# Replacements at the interface of a nanobody and an ArsC family protein

The surface covered by the nanobody lies on an ArsC family protein from Burkholderiaceae, possibly a single domain of it. It combines a helical patch rich in alanine and leucine with a loop bearing exposed aspartates. All structures and binding outcomes described here were predicted computationally, and none was measured.

Target sequence: MKTPLTVAQLKTLHRQLGRPLRDMVRDNETEFKDLGLSDPATDETAIYAAIAEHPILLQRPIVVVNDKAAIGRPPESIAALFE

Starting nanobody (VHH): QVQLVESGGGLVQAGGSLRLSCAVSGRIRSVFMLGWFRQAPGKEREFVAGIFTYDGSTYVADSAKGRFTISRDNAKNSVYLQMDSLKPEDTALYYCAASRNVNKRLIYDAKAYAYWGQGTQVTVSS

A model of the two together, with the target as the first chain:
């Protein structure tokens, strides 16, 4: 995903995912450490702002069907969306 | 990548007011924390006030609470420090600083700020 999502769009995606917000964050990127996201006390507003400005931080793939989302890691995890 | 230019310093009598400005340019969208620090001769650089760009929250050092206010003008990409009820102890070189860090715990920590202006002198006479 190369087009950055806004904070509002990320909040919608988080609600659709129904998982902790940090599940949406790639923690193996240099930006994760550089932006101070490794501190578990970092609040959600900071996390949304970081992903919006640094889209590489967004966990991928994420699939949305009928207002529900799943992270496709492993790819089989998406199957529940099509029930 | 981020440039910071302070202005508005000067000589003022105790009890007076000054407004410092910091023009922010370059890769400004990558900046999440902006802060004012000061350094008096023979002393370490100390935090004065800071602001987070992503939610507008502000923090003011205990020594400046009730007297100094930090604000931001997004349209002008500028940060301001309104200093009221100035005391001789406020005499220092005032620096604007910027950080890519989002962590609110670090707003007070000069080491968390990667970009610094050259400073503007504030001198408060008694």
């Amino acid at each position: 995903m190369k087009t950055p999502l806004t904070v509002a769009q990320l909040k919608t995606l988080h609600r659709q995912l129904g998982r902790p917000l940090r599940d949406m964050v790639r923690d193996n990127e240099t930006e994760f450490k550089d932006l101070g996201l490794s501190d578990p006390a970092t609040d959600e507003t900071a996390i949304y702002a970081a992903i919006a400005e640094h889209p590489i931080l967004l966990q991928r793939p994420i699939v949305v069907v009928n207002d529900k989302a799943a992270i496709g890691r492993p790819p089989e995890s998406i199957a529940a969306l099509f029930e | 990548q981020v440039q910071l230019v302070e202005s508005g310093g000067g000589l003022v009598q105790a009890g007076g007011s000054l407004r410092l400005s910091c023009a922010v340019s370059g890769r400004i969208r990558s900046v999440f924390m902006l802060g004012w620090f000061r350094q008096a001769p023979g002393k370490e650089r100390e935090f004065v006030a800071g602001i987070f760009t992503y939610d507008g929250s502000t923090y003011v050092a205990d020594s400046a609470k009730g007297r100094f206010t930090i604000s931001r003008d997004n349209a002008k990409n500028s940060v301001y420090l309104q200093m009221d009820s100035l005391k001789p102890e406020d005499t220092a070189l005032y620096y604007c600083a910027a950080s890519r860090n989002v962590n609110k715990r670090l707003i007070y920590d000069a080491k968390a700020y990667a970009y610094w202006g050259q400073g503007t002198q504030v001198t408060v006479s008694s």

Residues are numbered sequentially along each chain, without an antibody numbering scheme. In the starting model, binder Phe32 (CDR1) and Tyr54 (CDR2) rested on the helical patch, and Arg29 lay against target Glu53. CDR3 ran from target Leu35 to the loop carrying Asp39 and Asp43. Each round altered the working design, meaning the best so far, and was compared with it. All replacements were in the binder.

## Round 1: Tyr54Arg/Asn101Ser/Asn103Tyr

Tyr54Arg/Asn101Ser/Asn103Tyr was predicted to destabilize the complex greatly and was discarded. Tyr54 had covered target Thr45, Ala46 and Ala49. In CDR3, Asn103 had hydrogen-bonded to target Asp39, while Asn101 only grazed the target. The variant could not be placed reliably. A charge over alanines and a bulky ring beside the loop were both plausible causes.

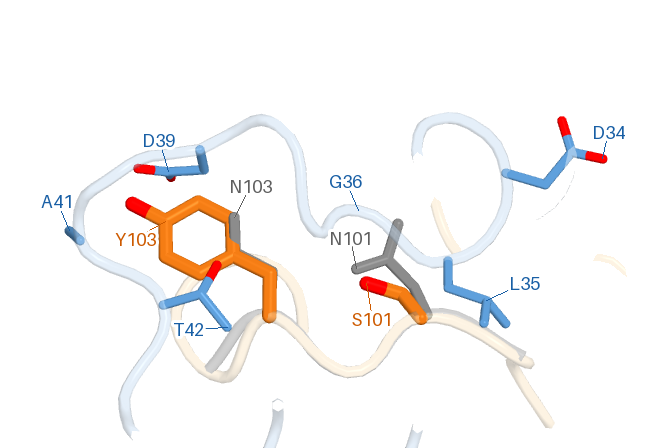
Asn103Tyr and Asn101Ser laid onto the earlier pose near target Leu35, Gly36 and Asp39, with old side chains gray, new ones orange and target residues blue. Here and below, any dashes link polar atoms that lie close in one sampled model; a bond that most other predictions lack is treated as absent in the text.

## Round 2: Asp55Ile/Arg100Ile/Val102Leu

Asp55Ile/Arg100Ile/Val102Leu was computed to be highly unfavorable and gave no dependable binding geometry. It removed a like-charge pairing between CDR2 Asp55 and target Asp43, but also disturbed CDR3. There Arg100 had leaned on target Leu35, and Val102 had touched target Ala46 while forming a backbone-to-backbone hydrogen bond with Leu35. Any electrostatic relief was apparently outweighed.

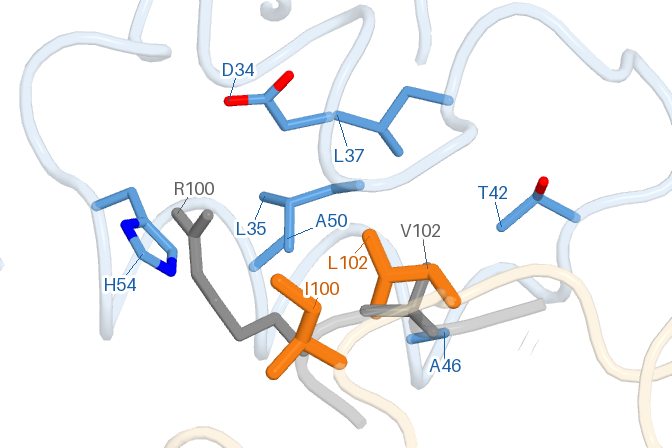
Val102Leu and Arg100Ile near target Asp34, Leu35 and Ala46.

## Round 3: Phe32Ser/Val102Leu/Arg105Gly

For Phe32Ser/Val102Leu/Arg105Gly, a large destabilization was predicted, with the binder's position left uncertain. Phe32 had nestled among target Leu35, Ala49, Glu53 and His54, and CDR3 Arg105 had formed a salt bridge with target Asp39. Serine could hardly fill the ring's space, and glycine offered no charge, so both regions may have suffered alongside the change at Val102.

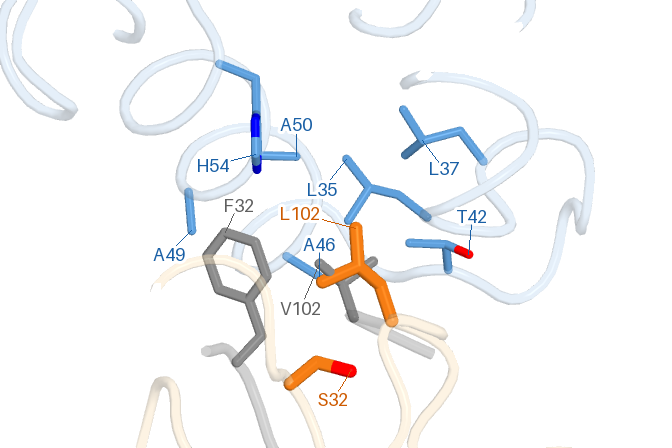
Val102Leu and Phe32Ser near target Leu35, Ala46, Ala49 and His54.

## Round 4: Tyr54Arg/Val102Pro/Asn103Pro

Tyr54Arg/Val102Pro/Asn103Pro was computed to be strongly unfavorable, and no credible pose emerged. Proline lacks a backbone NH and restricts the chain, so consecutive prolines may have distorted the segment that bonded to target Leu35 and Asp39. The simultaneous loss of the Tyr54 ring prevented assigning a single cause.

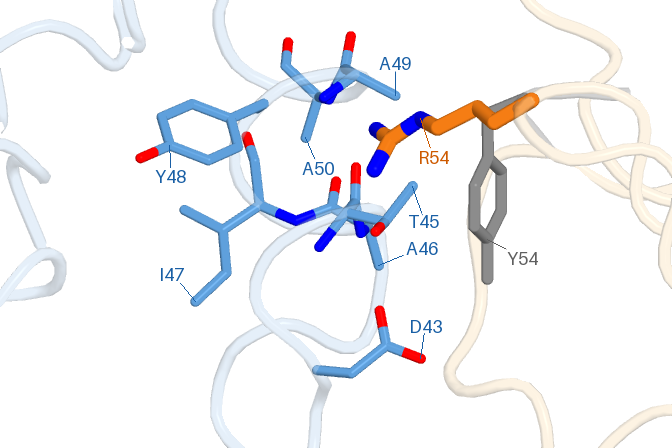
Tyr54Arg laid onto the earlier pose near target Thr45, Ala46 and Ala49.

## Round 5: Tyr54Phe

On its own, Tyr54Phe was predicted to destabilize the complex. Phenylalanine retained a ring suited to target Thr45, Ala46 and Ala49, yet the binder no longer docked convincingly. The hydroxyl therefore seemed to matter, although the starting contacts did not reveal why.

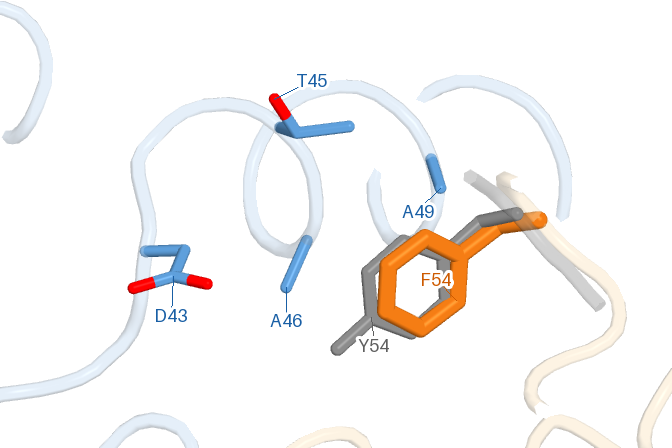
Tyr54Phe near target Thr45, Ala46 and Ala49.

## Round 6: Arg100Phe/Val102Leu/Arg105Tyr

The combination Arg100Phe/Val102Leu/Arg105Tyr was computed to be unfavorable, leaving the pose unresolved. Aromatic rings displaced two positive charges facing an acidic surface, including the partner of target Asp39. Leucine may also have crowded target Ala46, but its effect could not be separated from theirs.

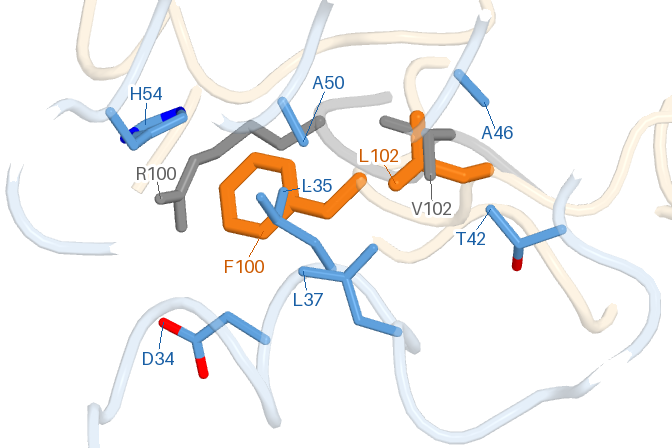
Val102Leu and Arg100Phe near target Asp34, Leu35 and Ala46.

## Round 7: Tyr54Gln

Tyr54Gln was predicted to be severely destabilizing, with no trustworthy placement of the binder. A flexible amide probably covered the small side chains of target Thr45, Ala46 and Ala49 poorly. Its penalty exceeded that of phenylalanine, suggesting that the tyrosine ring contributed as well as the hydroxyl.

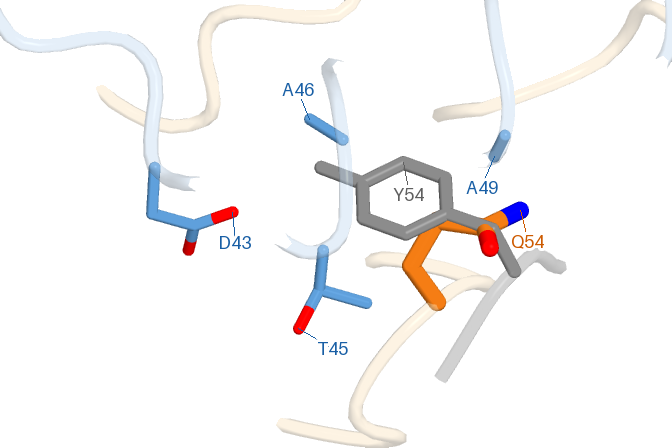
Tyr54Gln beside target Thr45, Ala46 and Ala49.

## Round 8: Asn101Val/Val102Met/Arg105Leu

With Asn101Val/Val102Met/Arg105Leu, the computed effect was very unfavorable, and the new contacts could not be established. Leucine could not pair with target Asp39 as arginine had, and methionine lengthened the side chain beside target Ala46. This more hydrophobic CDR3 may have suited the polar loop badly.

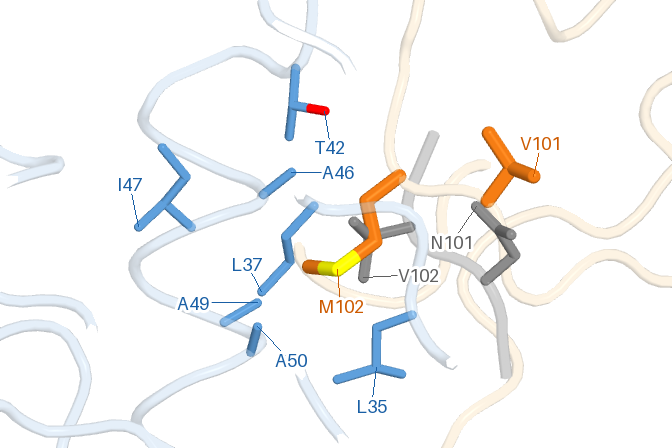
Val102Met and Asn101Val near target Leu35, Thr42 and Ala46.

## Round 9: Phe32Ile

The single replacement Phe32Ile was predicted to destabilize the complex substantially, and no reliable pose remained. Isoleucine is also hydrophobic, but it is smaller and branches near the backbone. The site between target Leu35, Ala49, Glu53 and His54 therefore appeared to need the reach or flat shape of a ring.

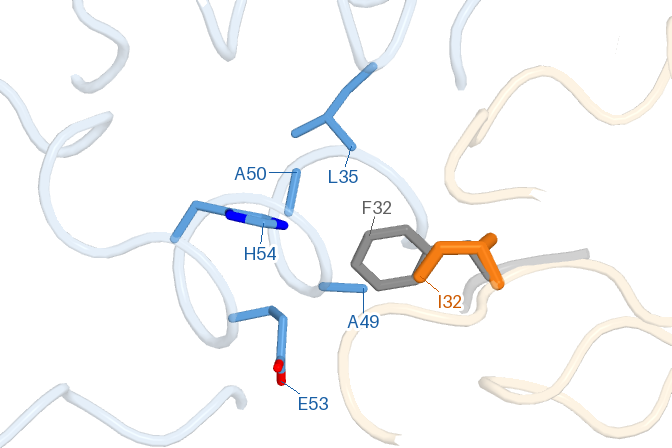
Phe32Ile among target Leu35, Ala49, Glu53 and His54.

## Round 10: Arg100Tyr

Arg100Tyr was computed to be essentially neutral and was not adopted. Tyrosine only brushed target Leu35, against which arginine had packed, while binder Phe32 gained contact with target Ala50. These shifts may have offset each other, or Arg100 may have contributed little in this background.

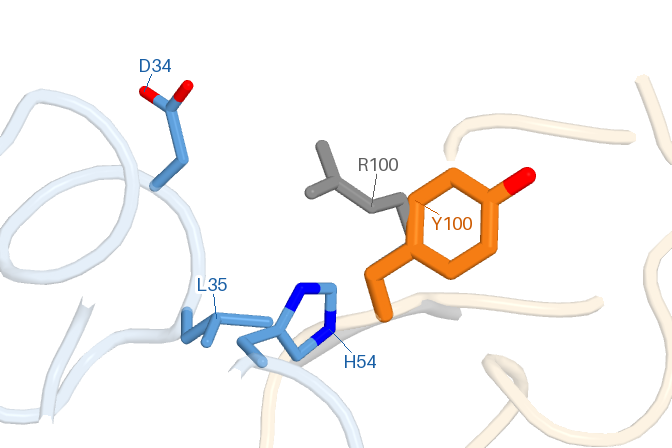
Arg100Tyr near target Asp34, Leu35 and His54.

## Round 11: Arg29Gln/Phe32Ser

Arg29Gln/Phe32Ser was predicted to destabilize the complex, and its pose was indeterminate. These CDR1 replacements removed a positive charge beside target Glu53 and the ring lying on target Leu35 and Ala49. Round 9 made loss of the ring a likely contributor, although the role of Arg29 remained open.

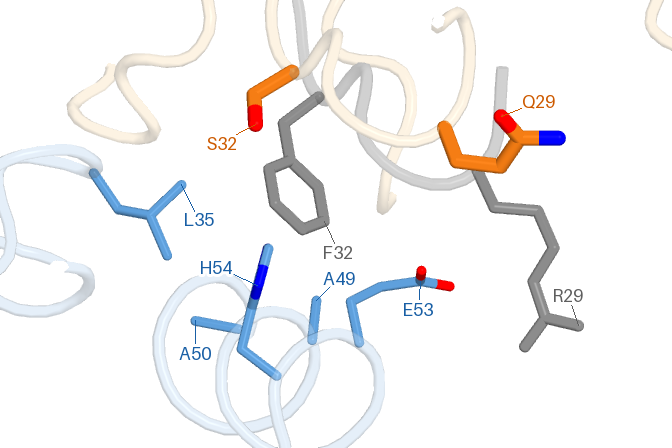
Phe32Ser and Arg29Gln near target Leu35, Ala49, Glu53 and His54.

## Round 12: Gly56Asp/Arg105His

Gly56Asp/Arg105His was computed to be favorable, and the variant became the working design. His105 formed a hydrogen bond with target Asp39 in place of the salt bridge, while CDR2 position 56 had no persistent target contact before or after.

Elsewhere, binder Arg100 gained a salt bridge with target Asp34, and Arg29 bonded to the backbone of target Glu53. Asn103 traded its hydrogen bond with target Asp39 for one with the Gly36 backbone, and Asp55 no longer sat close to target Asp43. The benefit may have come from this broader readjustment, and neither replacement could be credited alone.

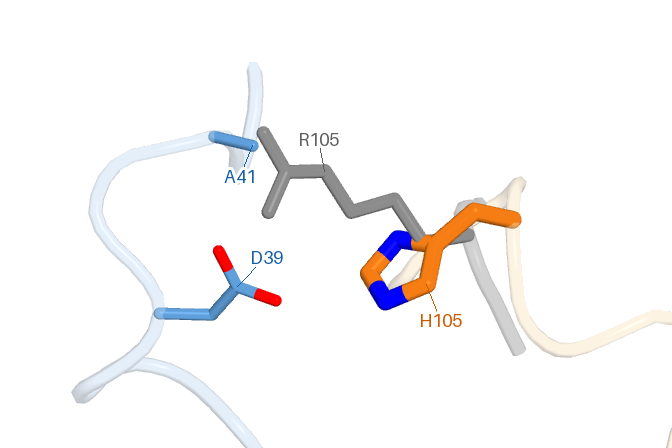
Arg105His near target Asp39 and Ala41.

## Round 13: Asn103Asp

For Asn103Asp, the prediction was a major destabilization with no well-defined pose. In the working design, Asn103 had hydrogen-bonded to target Thr42 and the Gly36 backbone while lying against Asp39. Aspartate is similar in size, but it lacks the amide donor and probably suffered repulsion from Asp39.

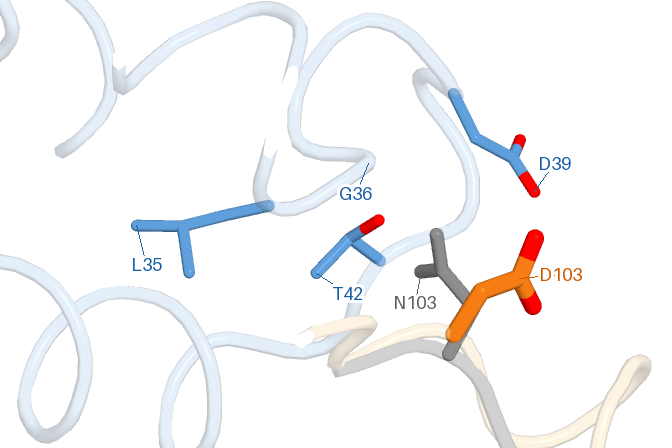
Asn103Asp near target Gly36, Asp39 and Thr42.

## Round 14: Val31Leu/Lys104Arg/Tyr108Arg

Val31Leu/Lys104Arg/Tyr108Arg was predicted to stabilize the complex, and all three replacements were carried forward. Arg104 preserved the lysine's salt bridge with target Asp43, whereas positions 31 (CDR1) and 108 (CDR3) remained without lasting target contacts. Binder Ser30 gained a hydrogen bond to target His54, which Phe32 ceased to touch. Better pairing by the guanidinium group or added positive charge near an acidic surface might have helped, but neither was isolated.

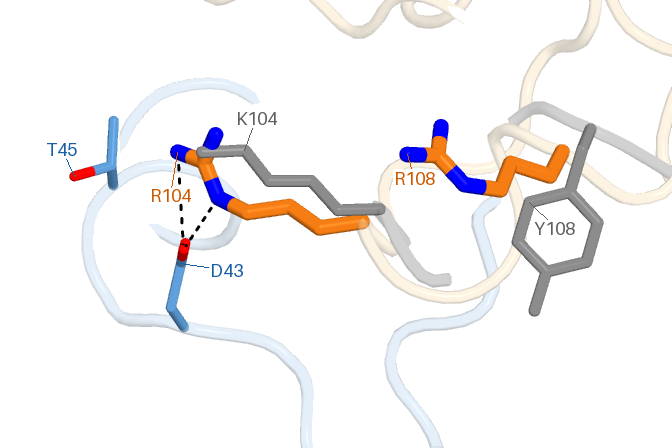
Lys104Arg and Tyr108Arg with target Asp43 and Thr45.

## Round 15: Phe52Leu

Phe52Leu was computed to be favorable and joined the working design. Neither side chain at this CDR2 position made a sustained target contact. Binder Phe32 regained its packing on target His54, and the Ser30 hydrogen bond disappeared. The effect was presumably indirect, perhaps because the smaller residue let neighboring loops settle.

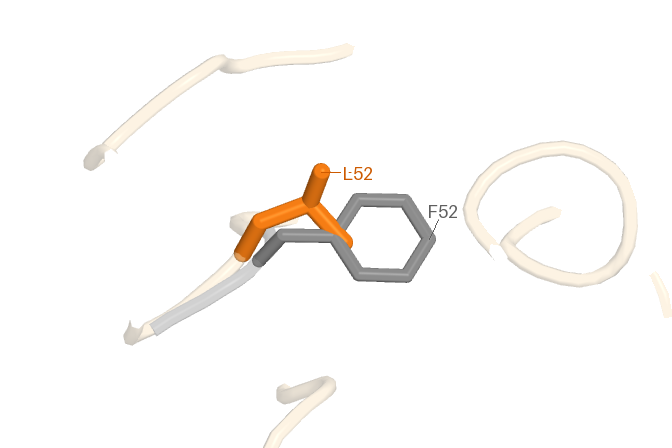
Phe52Leu, with no target residue close enough to be drawn.

## Round 16: Tyr54Phe/His105Arg

Tyr54Phe/His105Arg was predicted to destabilize the complex sharply and was rejected. Phe54 still covered target Thr45, Ala46 and Ala49, and Arg105 restored the salt bridge with target Asp39, but binder Arg100 lost its bridge to target Asp34. That bridge had appeared when His105 was introduced, hinting that the two positions were coupled. Because Tyr54Phe had itself been unfavorable in round 5, the penalty could not be assigned to arginine alone.

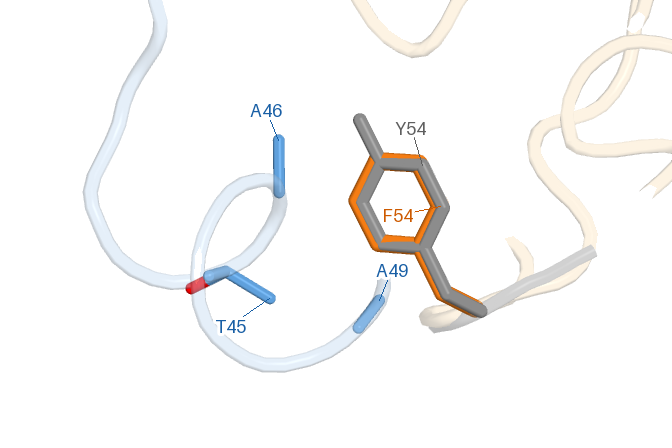
Tyr54Phe against target Thr45, Ala46 and Ala49.

## Round 17: Asn103Ser

Asn103Ser was computed to be markedly unfavorable and was not retained. Serine kept the hydrogen bonds to target Thr42 and the Gly36 backbone but lost the asparagine's packing against Thr42. The shorter side chain may have fitted the loop less snugly, although this modest contact change only partly explained so large a penalty.

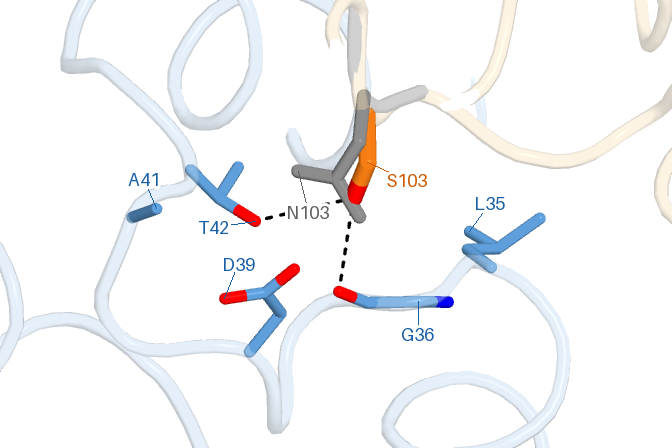
Asn103Ser near target Gly36, Asp39 and Thr42.

## Final design and the preferences of the target

The best design came from round 15 and carried Val31Leu/Phe52Leu/Gly56Asp/Lys104Arg/Arg105His/Tyr108Arg. It was predicted to form a far more stable complex than the starting nanobody, with moderate confidence in the modelled interface.

Final nanobody: QVQLVESGGGLVQAGGSLRLSCAVSGRIRSLFMLGWFRQAPGKEREFVAGILTYDDSTYVADSAKGRFTISRDNAKNSVYLQMDSLKPEDTALYYCAASRNVNRHLIRDAKAYAYWGQGTQVTVSS

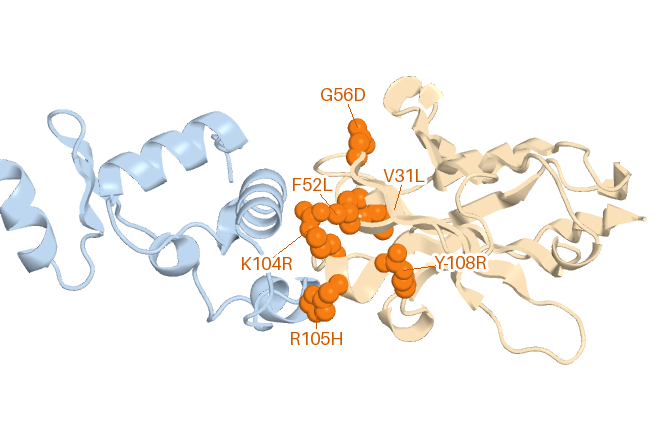
The whole final complex, with the target pale blue, the binder pale orange and side chains differing from the start shown as orange spheres.

On the helical patch, the predictions favored two binder aromatics: Phe32 against target Leu35, Ala49, Glu53 and His54, and Tyr54 over target Thr45, Ala46 and Ala49. They also favored keeping compact Val102 against target Leu35 and Ala46, with its backbone bond to Leu35, although that position was never varied alone.

Along the acidic stretch, the favored design paired binder Arg100 with target Asp34, Arg104 with Asp43 and His105 with Asp39. The neutral amide of binder Asn103 fitted against target Gly36 and Thr42. Positions outside the direct interface also merited attention, as Leu52 illustrated.

The predictions argued against losing either aromatic ring or the Tyr54 hydroxyl, and against making position 103 acidic or shorter. With less certainty, since these came only in combinations, they disfavored prolines in CDR3, larger residues at position 102 and nonpolar residues opposite target Asp39.